Designing a minibinder against a DUF2141 domain-containing protein

Target, a DUF2141 domain-containing protein from Sphingomonadales: MKRIARNHISLGMNISSSRASLASLAVVIASLGNPAVAEVVGADAAACSDPSAAAVRVHITGFKTGDGSVRVQAYGSNPADFLATGKWVRRVEVQLQGRRSLDVCLRLPHFGDYAVAVRHDANANRKSDWNDGGGFSRNPRLSLFHLKPAYADVAVTVSRDTPAIPIVMNYRQGFSIAPMRDAARR

Starting binder, 63 residues: LEERDRRTDMRLLMLQARLGKLLKKGNKSEEDKAMMKRLVRKILKTLYKIVDRNPDDDDDDDD

Backbone model:
Amino acid sequence: MKRIARNHISLGMNISSSRASLASLAVVIASLGNPAVAEVVGADAAACSDPSAAAVRVHITGFKTGDGSVRVQAYGSNPADFLATGKWVRRVEVQLQGRRSLDVCLRLPHFGDYAVAVRHDANANRKSDWNDGGGFSRNPRLSLFHLKPAYADVAVTVSRDTPAIPIVMNYRQGFSIAPMRDAARR
Amino acid sequence: LEERDRRTDMRLLMLQARLGKLLKKGNKSEEDKAMMKRLVRKILKTLYKIVDRNPDDDDDDDD
Repeated sequence: MKRIARNHISLGMNISSSRASLASLAVVIASLGNPAVAEVVGADAAACSDPSAAAVRVHITGFKTGDGSVRVQAYGSNPADFLATGKWVRRVEVQLQGRRSLDVCLRLPHFGDYAVAVRHDANANRKSDWNDGGGFSRNPRLSLFHLKPAYADVAVTVSRDTPAIPIVMNYRQGFSIAPMRDAARR
Repeated sequence: LEERDRRTDMRLLMLQARLGKLLKKGNKSEEDKAMMKRLVRKILKTLYKIVDRNPDDDDDDDD
């Protein structure tokens, strides 16, 4: 009577705890593997690890604040489509969540030439606030009188072996449009 | 959409020309300085529209 109840309870509890513990241990070990390096975020994140997908990783640095949202857009090879309404081929939006740098993947229709534009809506107010920032592939020099770079100055050829596209954010500083001083860690 | 893009592009050029004229002015009044700040804000708002190019945005919310 006492022996049967004791054995049944011990086996049932231990077996359930052991299985849950083993599953938890496996997840914890996988989580500790390399958590800090190059976490890719956004709806297309899996595409940059998919050998059957055309995709490009975008490495964005120099955010003035960690607040608000970031929108990353790709334009295809036709220069007339660059910065034209509705002519982007891919758009990904993510919350910055306190980050000062961000890796975003863009799934693309095919390999080829692309221009990438980034916008930071720092106040999450939808638009029209000065705290907003911007950047482009190949990091062209911007100014209040040169805010739309030419497609040829920003186009990048994307192939399977293309490294991450580095983009440094620009913000207004007086009458200048430039990266923040802290972005000198670039 | 193409006509809206053209209007936005022309607005940017006009705002840049107005700012350029004020920057070249030798003696700037307080009113001139205030206008320059407004023009910088409007230039950047216009850039935001160009970079976003969202078909669903209001056509123009300027004064």

The site combines target strands bearing R71, Q73, R119 and R172 with loops bearing T85, L144, F145, L147 and K148. The binder lays two helices across it, with the loop after helix 2 resting near target T85. All structures and binding outcomes here are computed predictions, and none comes from an assay. Each round mutates the parent, the best design so far, and is compared with it.

Round 1. What does R4→P do near the start of helix 1?

Result: The mutation is computed to be neutral. Binder R4 only grazes target T85, and proline makes no lasting contact. Binder D5 loses packing against target T85, and binder R53 against target L83 and A84, at no evident cost. The parent stays.

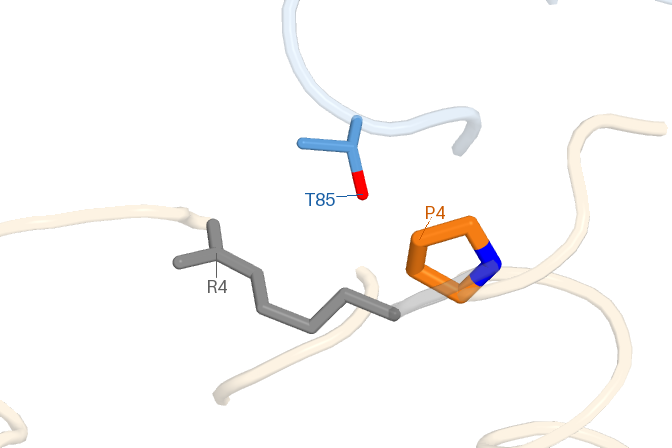
R4→P near target T85, with the old side chain gray, the new one orange and target residues blue. Throughout, dashed lines are the polar contacts of just the one model drawn; the description keeps to bonds found in a majority of the models.

Round 2. How does G20→A fare in helix 1?

Result: The computed effect is negligible. The added methyl group turns a glancing contact with target F145 into packing, and binder Y48 gains contacts with target D132 and G133. These additions do not displace the parent.

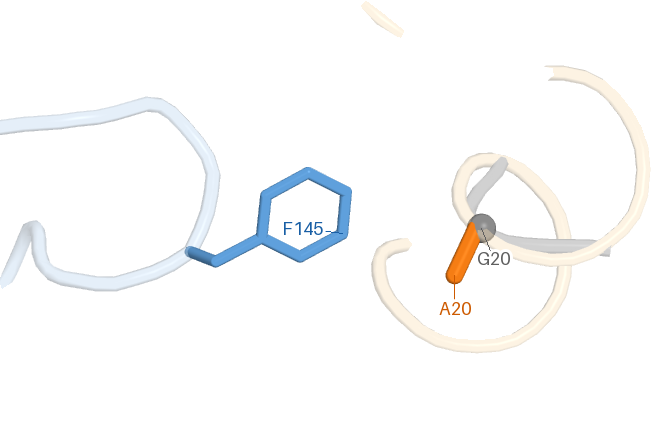
G20→A beside target F145.

Round 3. What follows from I43→R in helix 2?

Result: This is computed to be strongly unfavorable, and the mutation is dropped. Binder I43 lies at the edge of target L144 and L147, while the mutant has no reliable bound pose. A long, charged side chain probably suits these hydrophobic surroundings poorly, or disturbs the binder's own packing.

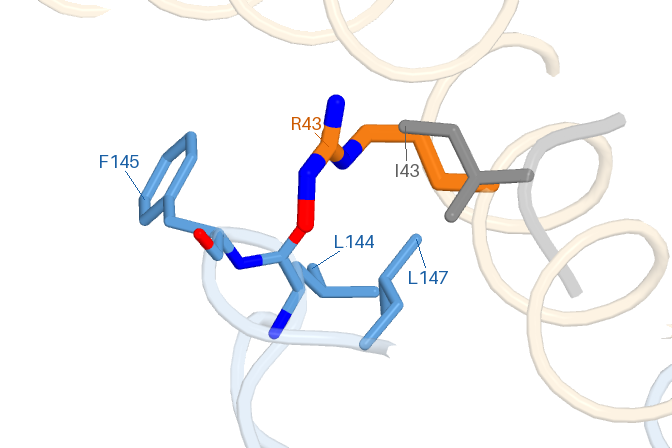
I43→R with target L144, F145 and L147.

Round 4. What about L1→F/L19→F, at the N-terminus and in helix 1?

Result: The pair is computed to be neutral. Binder F1 rests on target T85 as leucine does. Binder F19 keeps target L144 and F145 as partners and also reaches F175. The rings fit without a predicted advantage, so the parent stays.

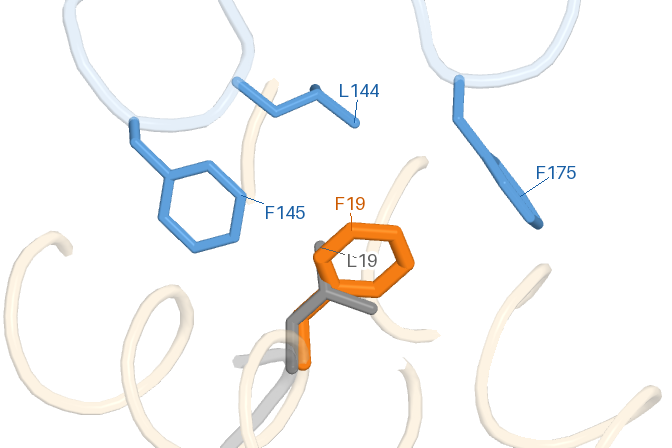
L19→F with target L144, F145 and F175.

Round 5. How does Y48→F/V51→I/R53→S fare, in helix 2 and the following loop?

Result: The combination is computed to be strongly favorable and becomes the parent. Binder F48 gives up tyrosine's hydrogen bond to the target R126 backbone, but keeps packing on R119 and adds D132 and G133. Binder I51 retains the backbone hydrogen bond to target Q73, and its extra carbon reaches F136.

In the old parent, binder R53 lies along target L83 to T85 and bonds to the L83 backbone, but brings its positive charge close to target K148. Serine removes that pairing and hydrogen bonds to target Y75, while its backbone bonds to target G86 and W88. Better packing and less repulsion may both contribute, but no single mutation can take the credit.

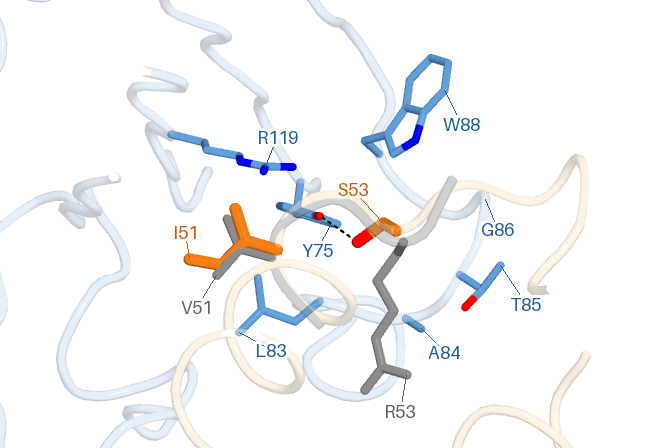
R53→S and V51→I with target Y75, L83 to G86, W88 and R119.

Round 6. What does L12→V do in helix 1?

Result: The computed effect is unfavorable, so leucine stays. Binder L12 brushes target L147 and K148, whereas valine brushes only L147. Binder S53 trades its backbone hydrogen bond to target W88 for packing, and binder I43 and L44 gain contacts. These mixed shifts explain little, though valine's weaker preference for helices may matter.

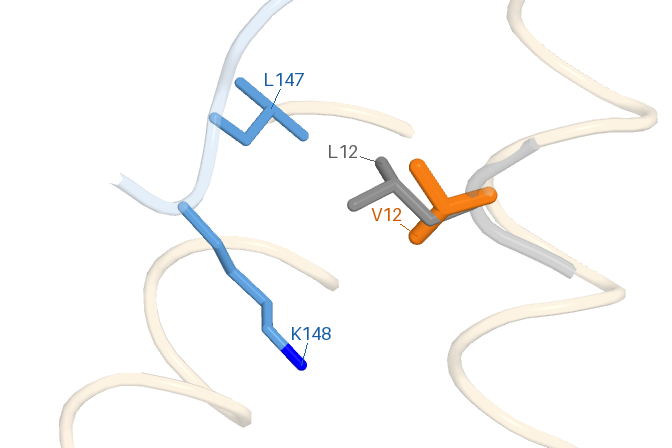
L12→V near target L147 and K148.

Round 7. What follows from Q16→F/G20→I in helix 1?

Result: Together they are computed to be strongly unfavorable and are discarded. In the parent, binder Q16 hydrogen bonds to the target L144 backbone and lies against F145, which binder G20 also grazes. The mutant cannot be placed on the target with confidence. Phenylalanine cannot make glutamine's bond, and isoleucine may crowd a space that accepts alanine, so either could be responsible.

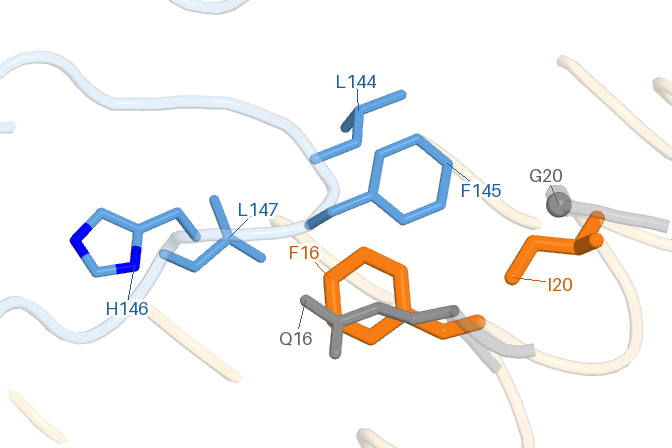
Q16→F and G20→I with target L144 to L147.

Round 8. How does L44→G/I50→M fare in helix 2?

Result: The pair is computed to be unfavorable, and the parent stays. Glycine all but loses the packing of binder L44 on target R172, and may loosen the helix. Methionine at 50 keeps target K148 but loses L83. Binder L19, R41 and F48 also shed contacts, which gains at binder L12 and I43 apparently do not offset.

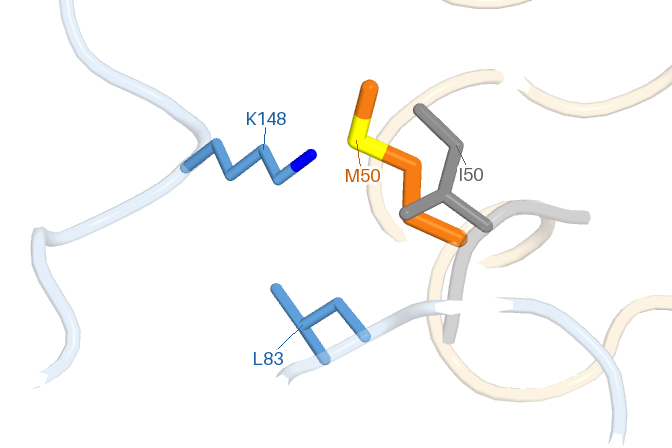
I50→M with target L83 and K148.

Round 9. What does S53→H do in the loop?

Result: Histidine is computed to be unfavorable, so serine stays. The ring rests on target T85 and W88, but serine's hydrogen bonds to target Y75, G86 and W88 disappear. Binder I51 also loses target F136. In this parent, the ring's packing seems a poor exchange for those interactions.

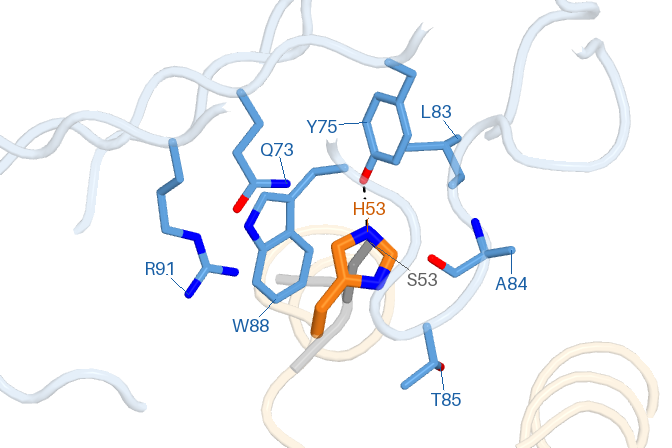
S53→H with nearby target residues including Y75, T85 and W88.

Round 10. What about L47→F/N54→Y, in helix 2 and the loop?

Result: This pair is computed to be favorable and becomes the parent. Binder F47 keeps leucine's contact with target L147 and extends to F136. Binder N54 only skims target T85 and R91, whereas tyrosine both packs against target R71 and hydrogen bonds to it. Binder S53 loses its backbone bond to target W88. Both rings plausibly help by covering more surface, but their shares are unknown.

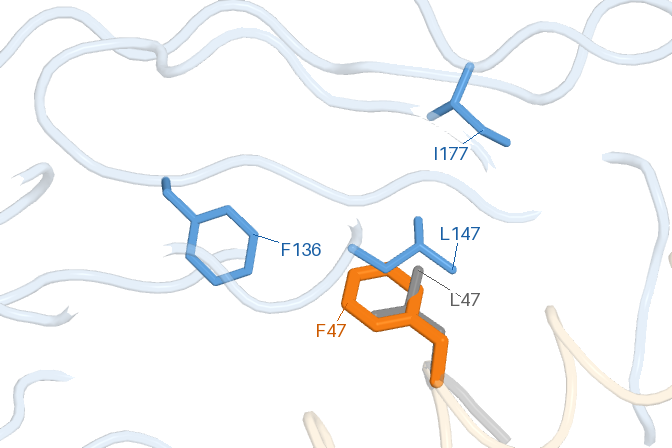
L47→F with target F136, L147 and I177.

Round 11. How does Q16→W/F47→R/I51→T fare across the two helices?

Result: The set is computed to be strongly unfavorable and is dropped. No dependable pose emerges. The mutations replace the glutamine that bonds to the target L144 backbone, put a charge where binder F47 meets target F136 and L147, and shorten the side chain whose backbone bonds to target Q73. The first two are plausible causes, but none is isolated.

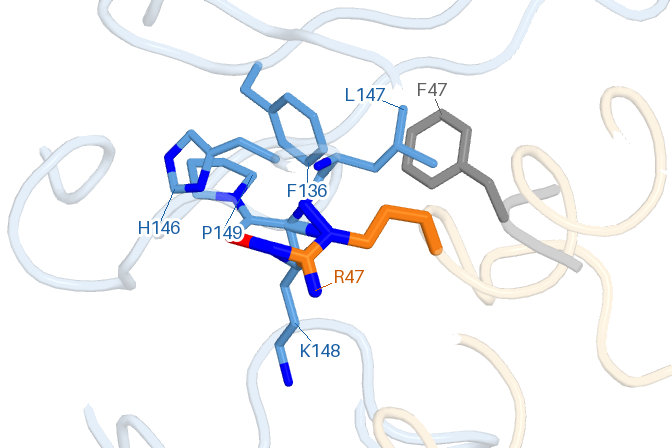
F47→R with target F136 and H146 to P149.

Round 12. What follows from K37→Y/F47→V in helix 2?

Result: The computed outcome is about unchanged, and the parent stays. Binder K37 only grazes target W130, while tyrosine packs on target F175. Valine at 47 keeps target L147 but no longer reaches F136. The gain may balance the loss, or both may be small.

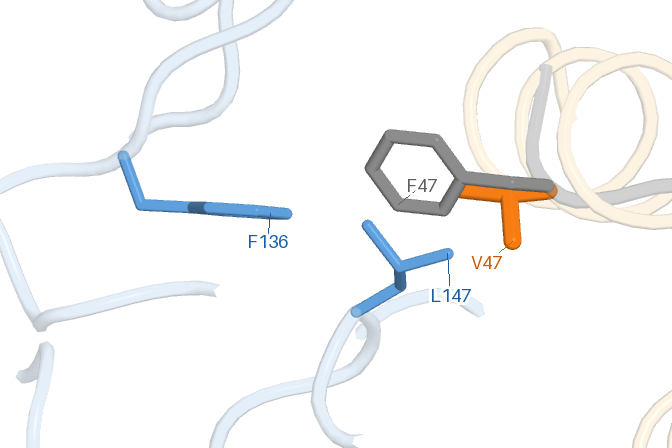
F47→V with target F136 and L147.

Round 13. What does R41→E/I51→E do in helix 2?

Result: The two glutamates are computed to be neutral and are not kept. Binder position 41 packs on target W130 with either charge. Binder E51 loses the backbone bond to target Q73 and only skims its neighbors, including R91 and R119, without a salt bridge. Binder F47 exchanges target F136 for K148, while binder L44 gains target L144 and L147, which may compensate.

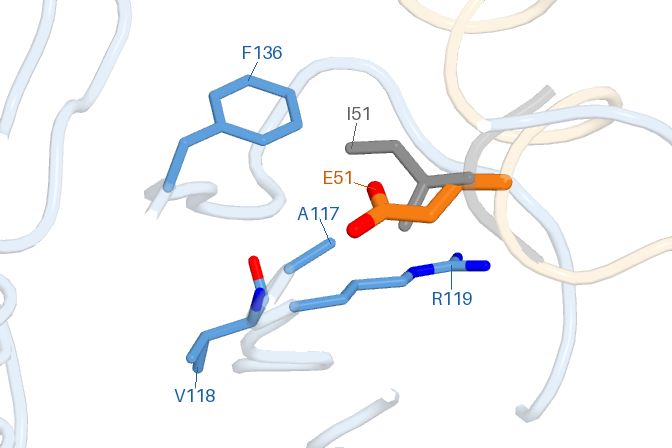
I51→E with target A117, V118, R119 and F136.

Round 14. How does F48→Y/S53→R/Y54→N, restoring three starting residues, fare?

Result: The reversal is computed to be neutral, so the parent stays. Binder Y48 keeps phenylalanine's packing and adds a hydrogen bond to the target D132 backbone. Binder R53 loses serine's bond to target Y75 and returns to the L83 backbone, again near K148. Binder N54 loses target R71. The contacts do not readily explain the tie, but it shows that F48, S53 and Y54 can be replaced together when F47 and I51 are present.

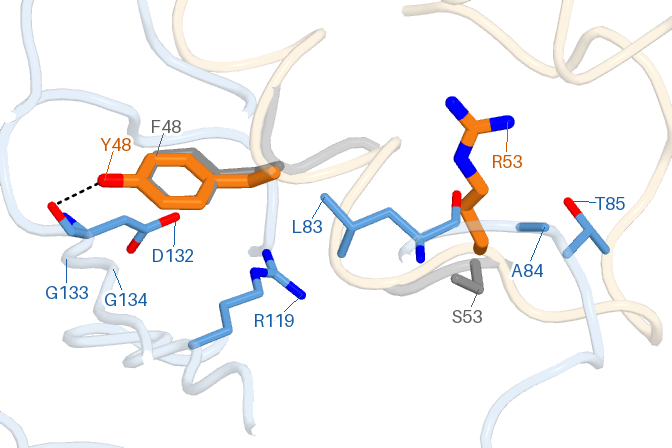
S53→R and F48→Y with target L83 to T85, R119 and D132 to G134.

Round 15. What about D60→Q in the acidic tail?

Result: No appreciable change is computed. Neither side chain holds a contact with the target, so this charge appears to matter little. The parent stays.

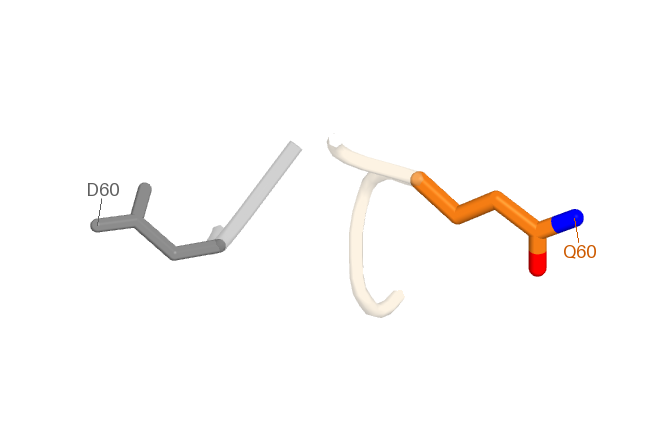
D60→Q, with the old binder overlaid on the new pose and no target residue close enough to draw.

Round 16. What does F47→W do in helix 2?

Result: Tryptophan is computed to be favorable and is carried into the parent. Phenylalanine contacts target F136 and L147. The larger ring leaves F136, keeps L147 and adds G134, L142 and I177, and the residue also hydrogen bonds to the L147 backbone. Binder S53 regains its backbone bond to target W88. Tryptophan probably suits this pocket because it offers both a broad hydrophobic face and a ring NH donor.

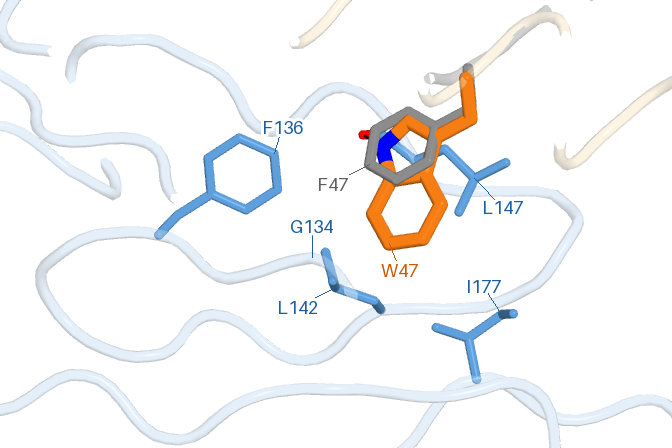
F47→W with target G134, F136, L142, L147 and I177.

Round 17. How does L12→I/L44→Y/P55→E fare, across both helices and the loop?

Result: The trio is computed to be unfavorable and is dropped. Binder Y44 keeps leucine's packing on target D129, W130 and R172, adds D132 and I177, and bonds to the D132 and R172 backbones. However, glutamate at 55 largely loses proline's packing on target T85 and G86, and isoleucine at 12, like valine, no longer brushes target K148. Binder F48 loses target D129, and binder S53 its bond to target W88. Tyrosine's own effect cannot be separated from these losses.

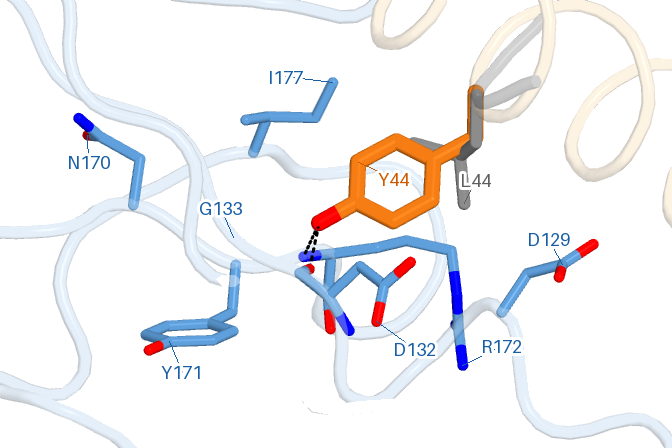
L44→Y with target residues including D129, D132, R172 and I177.

Round 18. What follows from L23→I/I43→V/W47→F across the two helices?

Result: These mutations are computed to be unfavorable, and the parent stays. Binder I23 keeps target F145 but loses F175, and valine at 43 skims target L144 and L147 as isoleucine does. Binder F47 returns to target F136, giving up G134, L142, I177 and the bond to the L147 backbone. Round 16 suggests that losing tryptophan explains at least part of the decline.

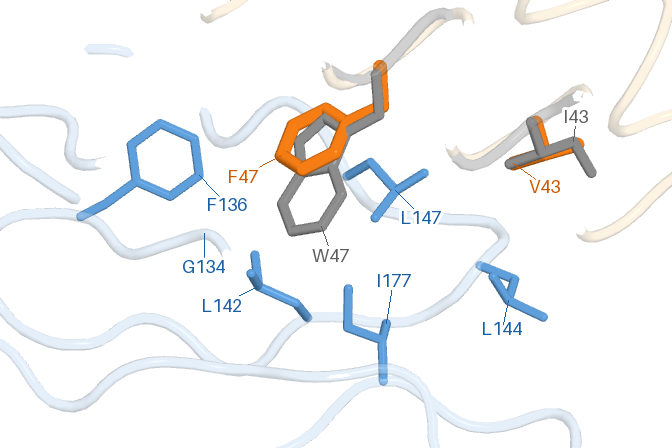
W47→F and I43→V with target G134, F136, L142, L144, L147 and I177.

The best design overall comes from round 16 and carries L47→W/Y48→F/V51→I/R53→S/N54→Y. It is computed to be strongly favorable relative to the start, with a confidently predicted interface.

Final binder: LEERDRRTDMRLLMLQARLGKLLKKGNKSEEDKAMMKRLVRKILKTWFKIIDSYPDDDDDDDD

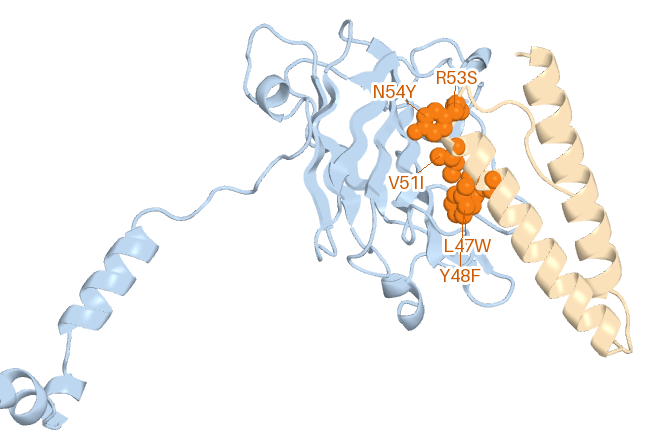
The final complex, with the target pale blue, the binder pale orange and side chains that differ from the start as orange spheres.

The predictions favor a hydrophobic interface along helix 2, edged with hydrogen bonds. The clearest preference is tryptophan at binder 47, against target G134, L142, L147 and I177. Around it, the best design uses leucine at binder 44 against target W130 and R172, an aromatic ring at 48 against target R119, and isoleucines at 50 and 51 against target L83 and F136. In the loop, serine at 53 beats histidine, and Y54 lies against target R71 and R91, though other combinations at 48, 51, 53 and 54 are tolerated.

Binder L19, L23 and V40 cover the hydrophobic patch of target L144, F145 and F175, with binder Q16 bonding to the L144 backbone. Binder D9 forms a salt bridge with target K148, and binder D52 with target R71 and R119, although neither aspartate is tested by mutation.

The predictions argue against arginine at binder 43, valine at 12 and histidine at 53. With less certainty, because they appear only in combinations, they also disfavor aromatic residues at 16, isoleucine at 20, glycine at 44 and arginine at 47. Extra contacts alone do not ensure better predicted binding.